# Minibinder substitutions against a Pedobacter DUF4251 protein

The target was a DUF4251 domain-containing protein from an unclassified Pedobacter, possibly just one domain of it. Its site combined strands, helices rich in nonpolar residues, and loops bearing several lysines.

Target sequence: MKKLLILSVLIFSSYFAFAQSGNTKMMEMLKKMQNNNGKIMLVIEGKTFSEKSSFFQTPKGKFVLSTNMATATNTFAIVLPKKESGNYPFSTDKKEATTFVTRSGMYEVKSGTIRLINSGGKISGTFTGKAQKFIGKSGNQKPQGDLIPFSGSFSGLTE

Starting minibinder, 93 residues: MEEEEEEEEEFESLEDYFEYEIERLFENYAERNDYDPEELEFAIEFLKPFFKQMLNSEEFKEYLEELREEYGEEGIDNYVEAFFRIIYSIFML

Predicted starting complex, target first:
């Protein structure tokens, strides 16, 4: 707890210096990524990754369910077309492909479904799917090999 | 002996990486994935200074050194490329 608080203060101080350089849109987005107290969990390759998470609207009107970057160790964002309850596919096309960054590696989602529950503005849900692990050298990294099942959940989120 | 080869394949410090290597990494990644020049310019102009500011955090530097120790310098490249893709999803989708 104290280490996470100290890290958050240091990252926040870096944001102030960066914001003074004039990148208002990036600063606003990074602030949104840190201001929600939800939780998200990913299970992949028998490992569990749990992070604080945020839910917010993008500049282009979609919605993002993301990890908070305060810990800087496990990072991913799941894009949704709406905030209403329903089932949604993962983004999987080329540069829009959903990517999980974890301490154990990177994964590109190839298929799957997000079940979103919105109950009076409280966001929760689950997801499942298949991904491929990125294998290769710098600049030539690509998803390869067997499809790897993954699952996860999220809760406690508000816009 | 073969130090020049190793120095060409390895950066000496994280600061050198983010100063001298990261733009080429973004350029190569963007070409492979058909990012528009505006999208590449966004990554270079905003993410490069963001990462350089993050190097003021000892905890972030320790995390990157752990990546390097476990996965080699490709571990840092992979993290940066994945981070770019995640930020792209937020801003361009």
């Amino acid at each position: 707890m104290k280490k996470l608080l100290i890290l958050s203060v240091l990252i926040f101080s870096s944001y102030f210096a960066f914001a003074q350089s004039g990148n208002t849109k990036m600063m606003e987005m990074l602030k949104k990524m840190q201001n929600n107290n939800g939780k998200i969990m990913l299970v992949i390759e028998g490992k569990t990754f749990s992070e604080k998470s945020s839910f917010f609207q993008t500049p282009k009107g979609k919605f993002v369910l993301s990890t908070n970057m305060a810990t800087a160790t496990n990072t991913f964002a799941i894009v949704l077309p709406k905030k209403e309850s329903g089932n949604y596919p993962f983004s999987t096309d080329k540069k829009e492909a959903t990517t999980f960054v974890t301490r154990s590696g990177m994964y590109e989602v190839k298929s799957g479904t997000i079940r979103l529950i919105n109950s009076g503005g409280k966001i929760s849900g689950t997801f499942t799917g298949k991904a491929q692990k990125f294998i290769g050298k710098s600049g030539n990294q690509k998803p390869q090999g067997d499809l790897i099942p993954f699952s996860g959940s999220f809760s406690g989120l508000t816009e | 002996m073969e130090e020049e080869e190793e120095e060409e394949e390895e950066f000496e410090s994280l600061e050198d990486y983010f100063e001298y290597e990261i733009e080429r990494l973004f350029e190569n990644y963007a070409e492979r994935n058909d990012y528009d020049p505006e999208e590449l310019e966004f990554a270079i102009e905003f993410l490069k200074p963001f990462f350089k500011q993050m190097l003021n955090s000892e905890e972030f530097k320790e995390y990157l050194e752990e990546l390097r120790e476990e996965y080699g310098e490709e571990g840092i490249d992979n993290y940066v490329e994945a981070f770019f893709r995640i930020i792209y999803s937020i801003f361009m989708l």

All structures and effects on binding were computed, not measured. Each design was made from the running best and compared with it. Substitutions always refer to the binder, and target residues are marked as such.

Design 1. With L25N, E65L and N78A, the binder came out far ahead in the prediction and became the running best. In helix 4, N78 had lain against target M106 and hydrogen-bonded to target Q141. A78 instead met target F134 and I135 and formed a backbone hydrogen bond with target G136, suggesting that a smaller side chain let this loop approach. Neither N25 (helix 1) nor L65 (helix 3) held a steady contact, though no substitution was tested alone.

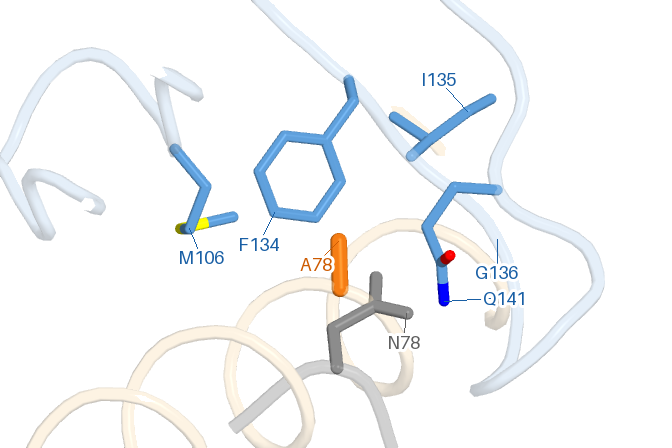
N78A beside target F134, I135, G136 and Q141, with the old side chain gray, the new one orange and target residues blue. These views use one predicted model apiece and draw its polar contacts as dashes; the text follows the consensus of the predictions, so the two can differ.

Design 2. Y71S and I86H came out far behind in the prediction. Y71 in helix 3 had engaged target K133 and I135, while I86 in helix 4 had rested on target M69, T75 and F76. The variant could not be placed reliably, so lost packing at either position was only a plausible explanation.

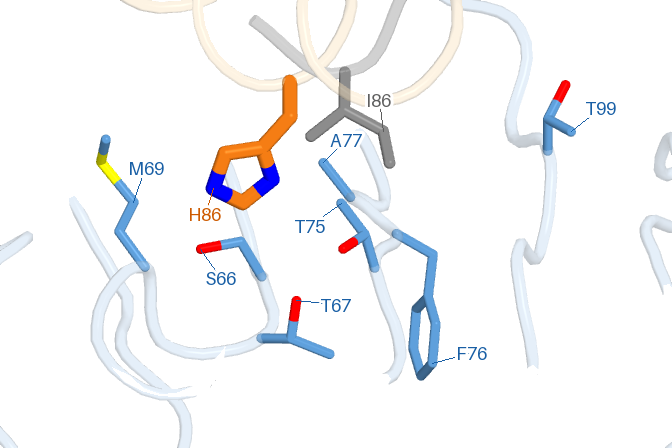
I86H with target M69, T75 and F76.

Design 3. The prediction put E74D with R85N, both in helix 4, far behind. E74 had lain along target I135 and G136 and formed a salt bridge with target K142, whereas the shorter aspartate only grazed that loop. N85 lost the arginine's hydrogen bond to target T99 and salt bridge to target E108. Reach may have mattered at both positions.

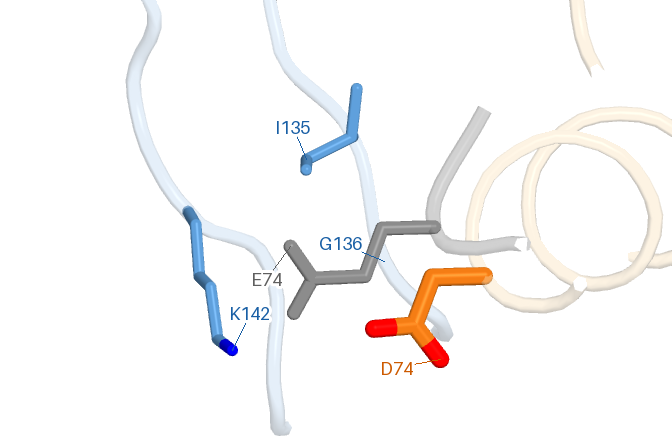
E74D with target I135, G136 and K142.

Design 4. E62I and E74K together fell far behind in the prediction. Position 62 in helix 3 had no lasting target contact before or after. K74 gave up the salt bridge to target K142 and the backbone bond to target G136, probably because a positive charge suited this lysine-rich loop poorly.

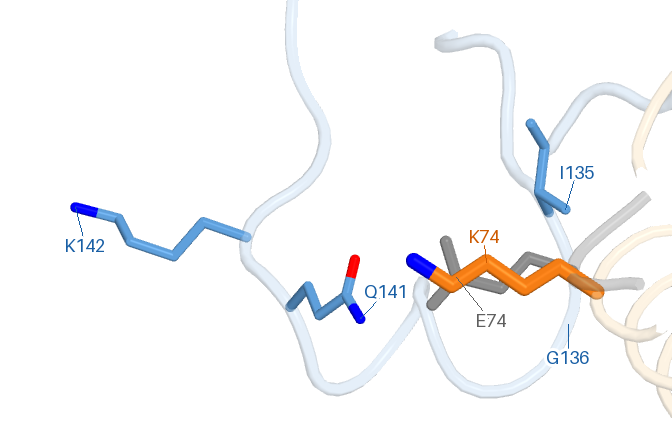
E74K near target G136, Q141 and K142.

Design 5. The pair E81I and L93D came out behind in the prediction. In helix 4, I81 exchanged the glutamate's hydrogen bond to target S138 for contact with target F134. At the C terminus, where leucine had touched target E96, D93 gained a salt bridge to target K62. It also sat near the negative charge of target E96, which may have offset that gain.

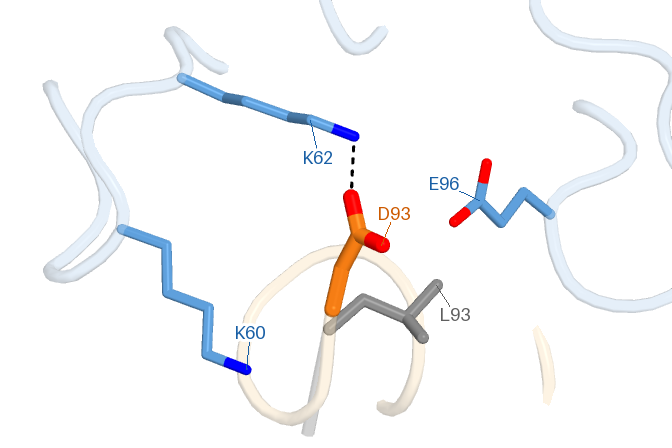
L93D among target K60, K62 and E96.

Design 6. M54L with I86Q left the binder behind in the prediction. Position 54 in helix 2 moved from target L7 to target A70 and T71. Q86 kept the isoleucine's neighbors and added hydrogen bonds to target T75 and T99. Those bonds may not have repaid the cost of taking an amide out of water into a partly nonpolar site.

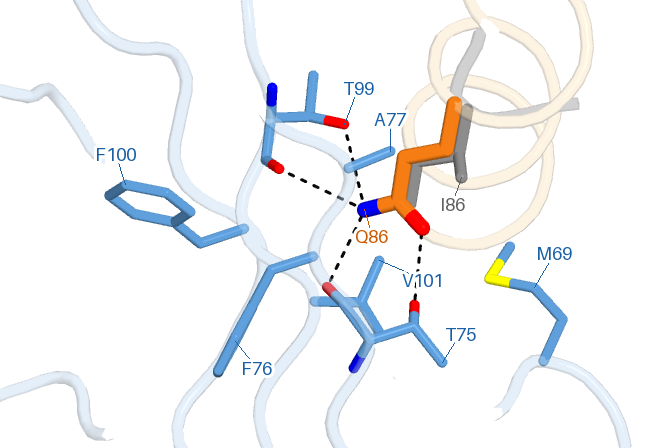
I86Q with target M69, T75, F76 and T99.

Design 7. Combining F42L, R85K and I86F put the design far behind in the prediction. L42 in helix 2 still touched target F18. K85 retained the hydrogen bond to target T99 but not the salt bridge to target E108, so positive charge alone did not preserve that pairing. F86 left target T75 and F76 for target S66 and A77, perhaps because the ring fitted the isoleucine's space poorly.

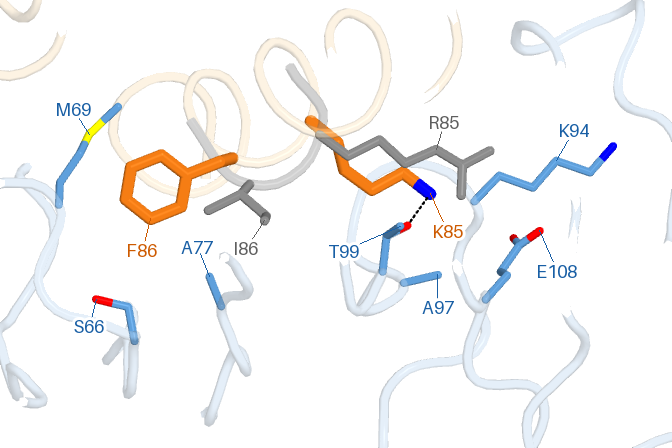
I86F and R85K with target S66, M69, A77, T99 and E108.

Design 8. E39R and E66R came out about level in the prediction and were not kept. E39 in helix 2 had formed a salt bridge with target K60, and E66 in helix 3 another with target R103. Neither arginine found a steady partner, which suggested that these bridges contributed little.

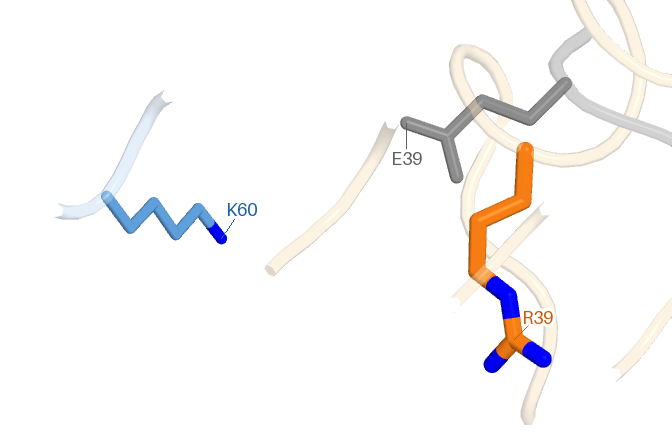
E39R with target K60.

Design 9. With E59F and E74K, the design landed far behind in the prediction. E59 in helix 3 had only brushed target R103, while F59 settled against target T73. K74 lay against target K137 and Q141, without the glutamate's bonds to target G136 and K142. The charge reversal, shared with design 4, was the likelier cause.

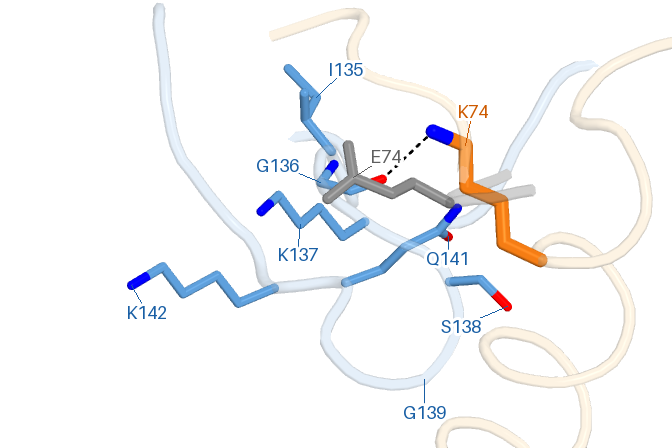
E74K beside target G136, K137, Q141 and K142.

Design 10. M54L plus A82V came out far behind in the prediction. L54 lost the contact with target L7 and found no replacement. In helix 4, A82 had touched target M106, and valine also reached target V101 and F134. Contacts with target A72 and K95 disappeared elsewhere, so the added bulk may have wedged the binder out of position.

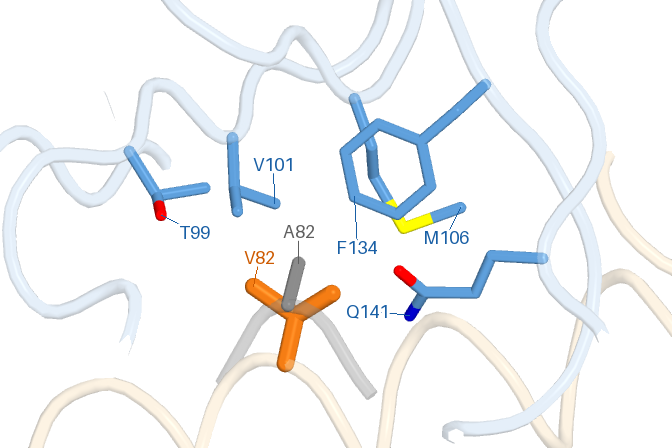
A82V with target V101, M106 and F134.

Design 11. The prediction placed Y63P and R85E far behind. Y63 in helix 3 had contacted target T73, T102 and R103, and R85 had paired with target E108. No dependable arrangement emerged for the variant. Proline could have disrupted the helix, and E85 could have been repelled by the arginine's former partner.

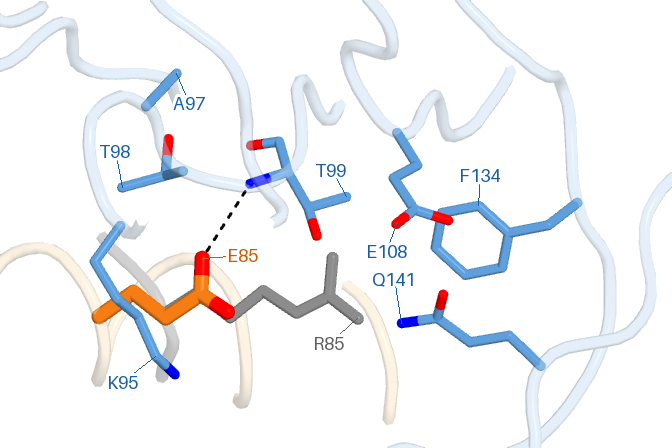
R85E near target T99 and E108.

Design 12. R32L, E81Y and R85N finished far behind in the prediction. L32 in helix 1 lost the arginine's hydrogen bond to target S138. Y81 also lost a bond to that serine but lay against it and target F134 and Q141. N85 bonded to the backbone of target T99 but could not replace the salt bridge to target E108, a loss shared with designs 3 and 7.

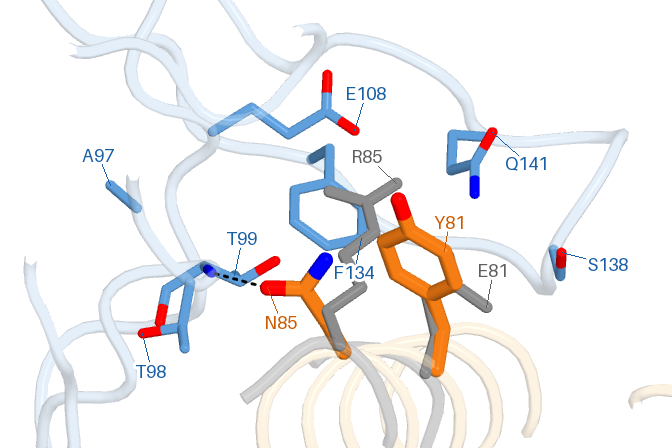
R85N and E81Y with target T99, E108, F134 and S138.

Design 13. E81Y with L93A came out ahead in the prediction, and both joined the running best. Y81 traded the glutamate's hydrogen bond for packing against target K137 and S138. A93 left target E96, touched target V79 and made a backbone hydrogen bond to target T58, perhaps because a small terminal residue could tuck closer. Their contributions were not separated, but Y81 now seemed unlikely to explain design 12.

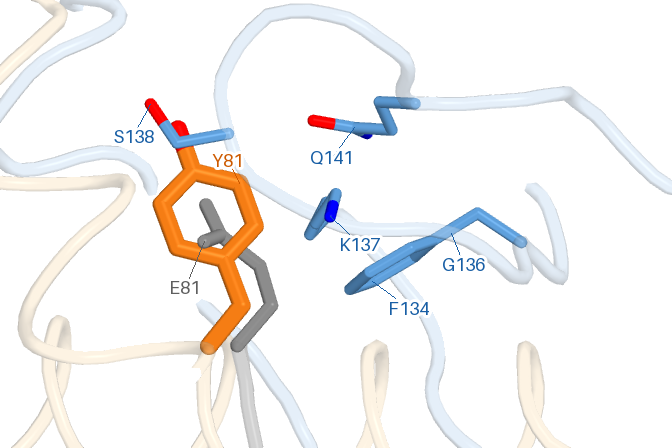
E81Y beside target K137 and S138.

Design 14. Y35K and Y63F dropped far behind the new running best in the prediction. Y35, in a binder loop, had rested on target K95, a contact that the like-charged lysine did not keep. F63 still lay against target T73 and R103 but, lacking the hydroxyl, lost the hydrogen bond to the backbone of target T102. Either loss could have mattered.

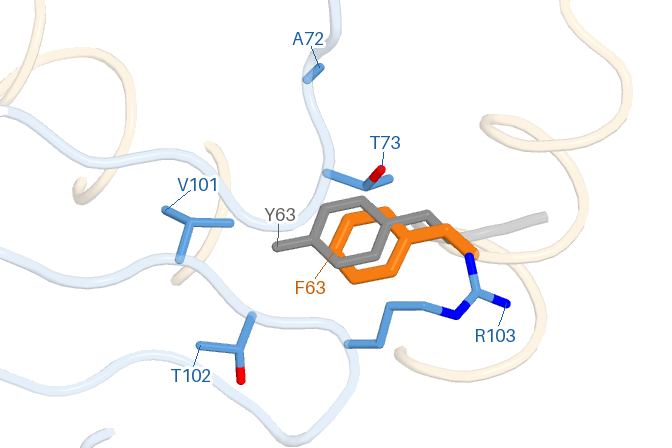
Y63F with target T73, T102 and R103, the old binder laid onto the new pose.

Design 15. Together, Y63F, A82V and R85N came out far behind in the prediction. The original residues had engaged target T102, M106 and E108, respectively. The variant's placement was too uncertain for contacts to explain the result, although each substitution had already appeared in a design that trailed badly.

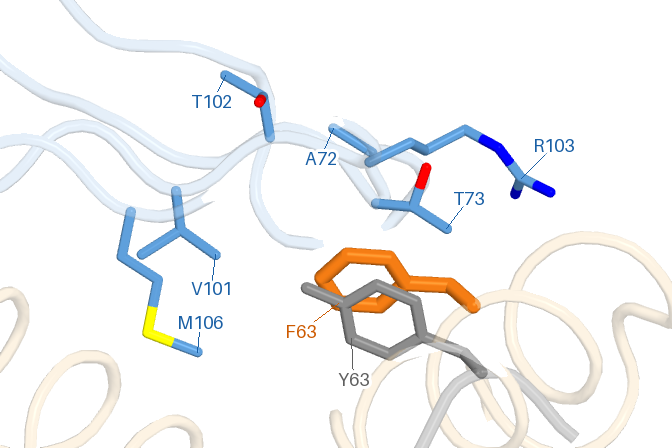
Y63F near target T73, T102 and R103.

Design 16. P49I, F50I and Y63F left the design far behind in the prediction. In helix 2, position 49 made only glancing contacts before and after, while position 50 switched from target L10 to target M69. F63 again lacked the bond to target T102. This recurrence pointed to the tyrosine hydroxyl, though the rearranged helix 2 contacts may also have contributed.

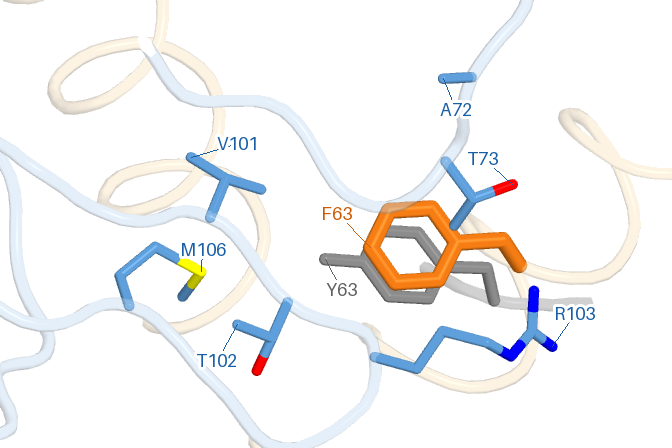
Y63F among target A72, T73, T102 and R103.

Design 17. The helix 4 substitutions A82V, F83M and S89N came out far behind in the prediction. V82 again added contacts with target V101 and F134, and M83 kept target T75 but lost target A72. N89 hydrogen-bonded to the backbone of target E96 and A97, where serine had made little contact. As in design 10, crowding at position 82 was a possible cause.

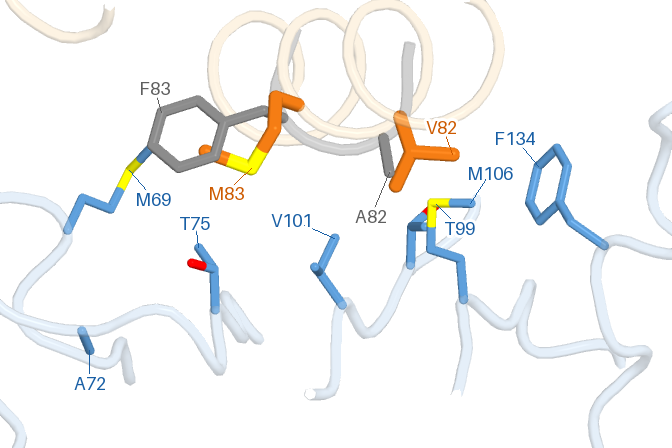
A82V and F83M with target A72, T75, V101, M106 and F134.

Design 18. With Y35L, E74I and F83H, the binder fell far behind in the prediction. L35 scarcely reached target K95, and I74 touched target K137 and Q141 without the bonds to target G136 and K142. H83 stayed on target T75 but exchanged target A72 for target M69 and V101. The whole binder shifted, making individual effects hard to separate.

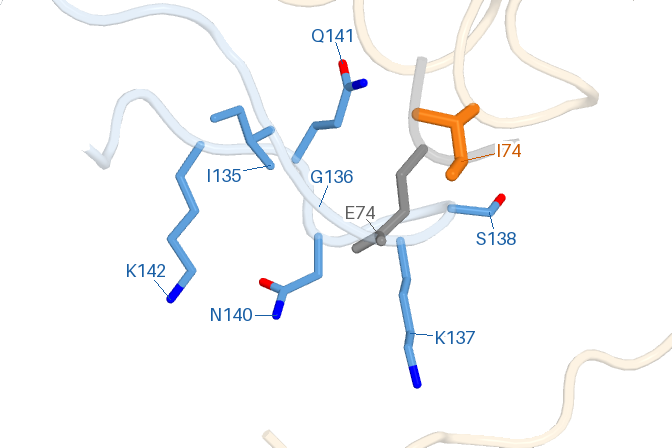
E74I with target G136, K137, Q141 and K142.

The overall best was design 13, which carried L25N, E65L, N78A, E81Y and L93A. It came out far ahead of the start in the prediction, with a confidently modelled interface.

Final sequence: MEEEEEEEEEFESLEDYFEYEIERNFENYAERNDYDPEELEFAIEFLKPFFKQMLNSEEFKEYLLELREEYGEEGIDAYVYAFFRIIYSIFMA

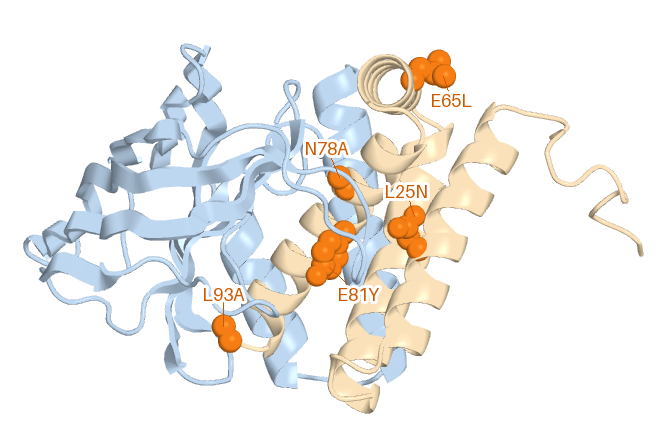
The final complex, with the target pale blue, the binder pale orange and side chains that differ from the start as orange spheres.

The predictions favored an interface carried by binder helix 4. Its preferred residues were a glutamate at 74 reaching target K142, an arginine at 85 reaching target E108, alanines at 78 and 82, and a nonpolar isoleucine at 86. Tyrosine at 81 and alanine at 93 were favored as a pair, and helix 3 did best with a tyrosine at 63 bonding to the target backbone. Binder I90 and F91 covered a methionine-rich target surface but were never varied. Because substitutions came in groups, these preferences remained inferences.

The predictions disfavored designs that shortened the side chains at 74 or 85 or altered their charge, enlarged 82, put a polar or aromatic residue at 86, or removed the hydroxyl at 63. They tolerated losing the salt bridges from binder positions 39 and 66, and generally favored preserving the close fit of helix 4 over adding contacts that disturbed it.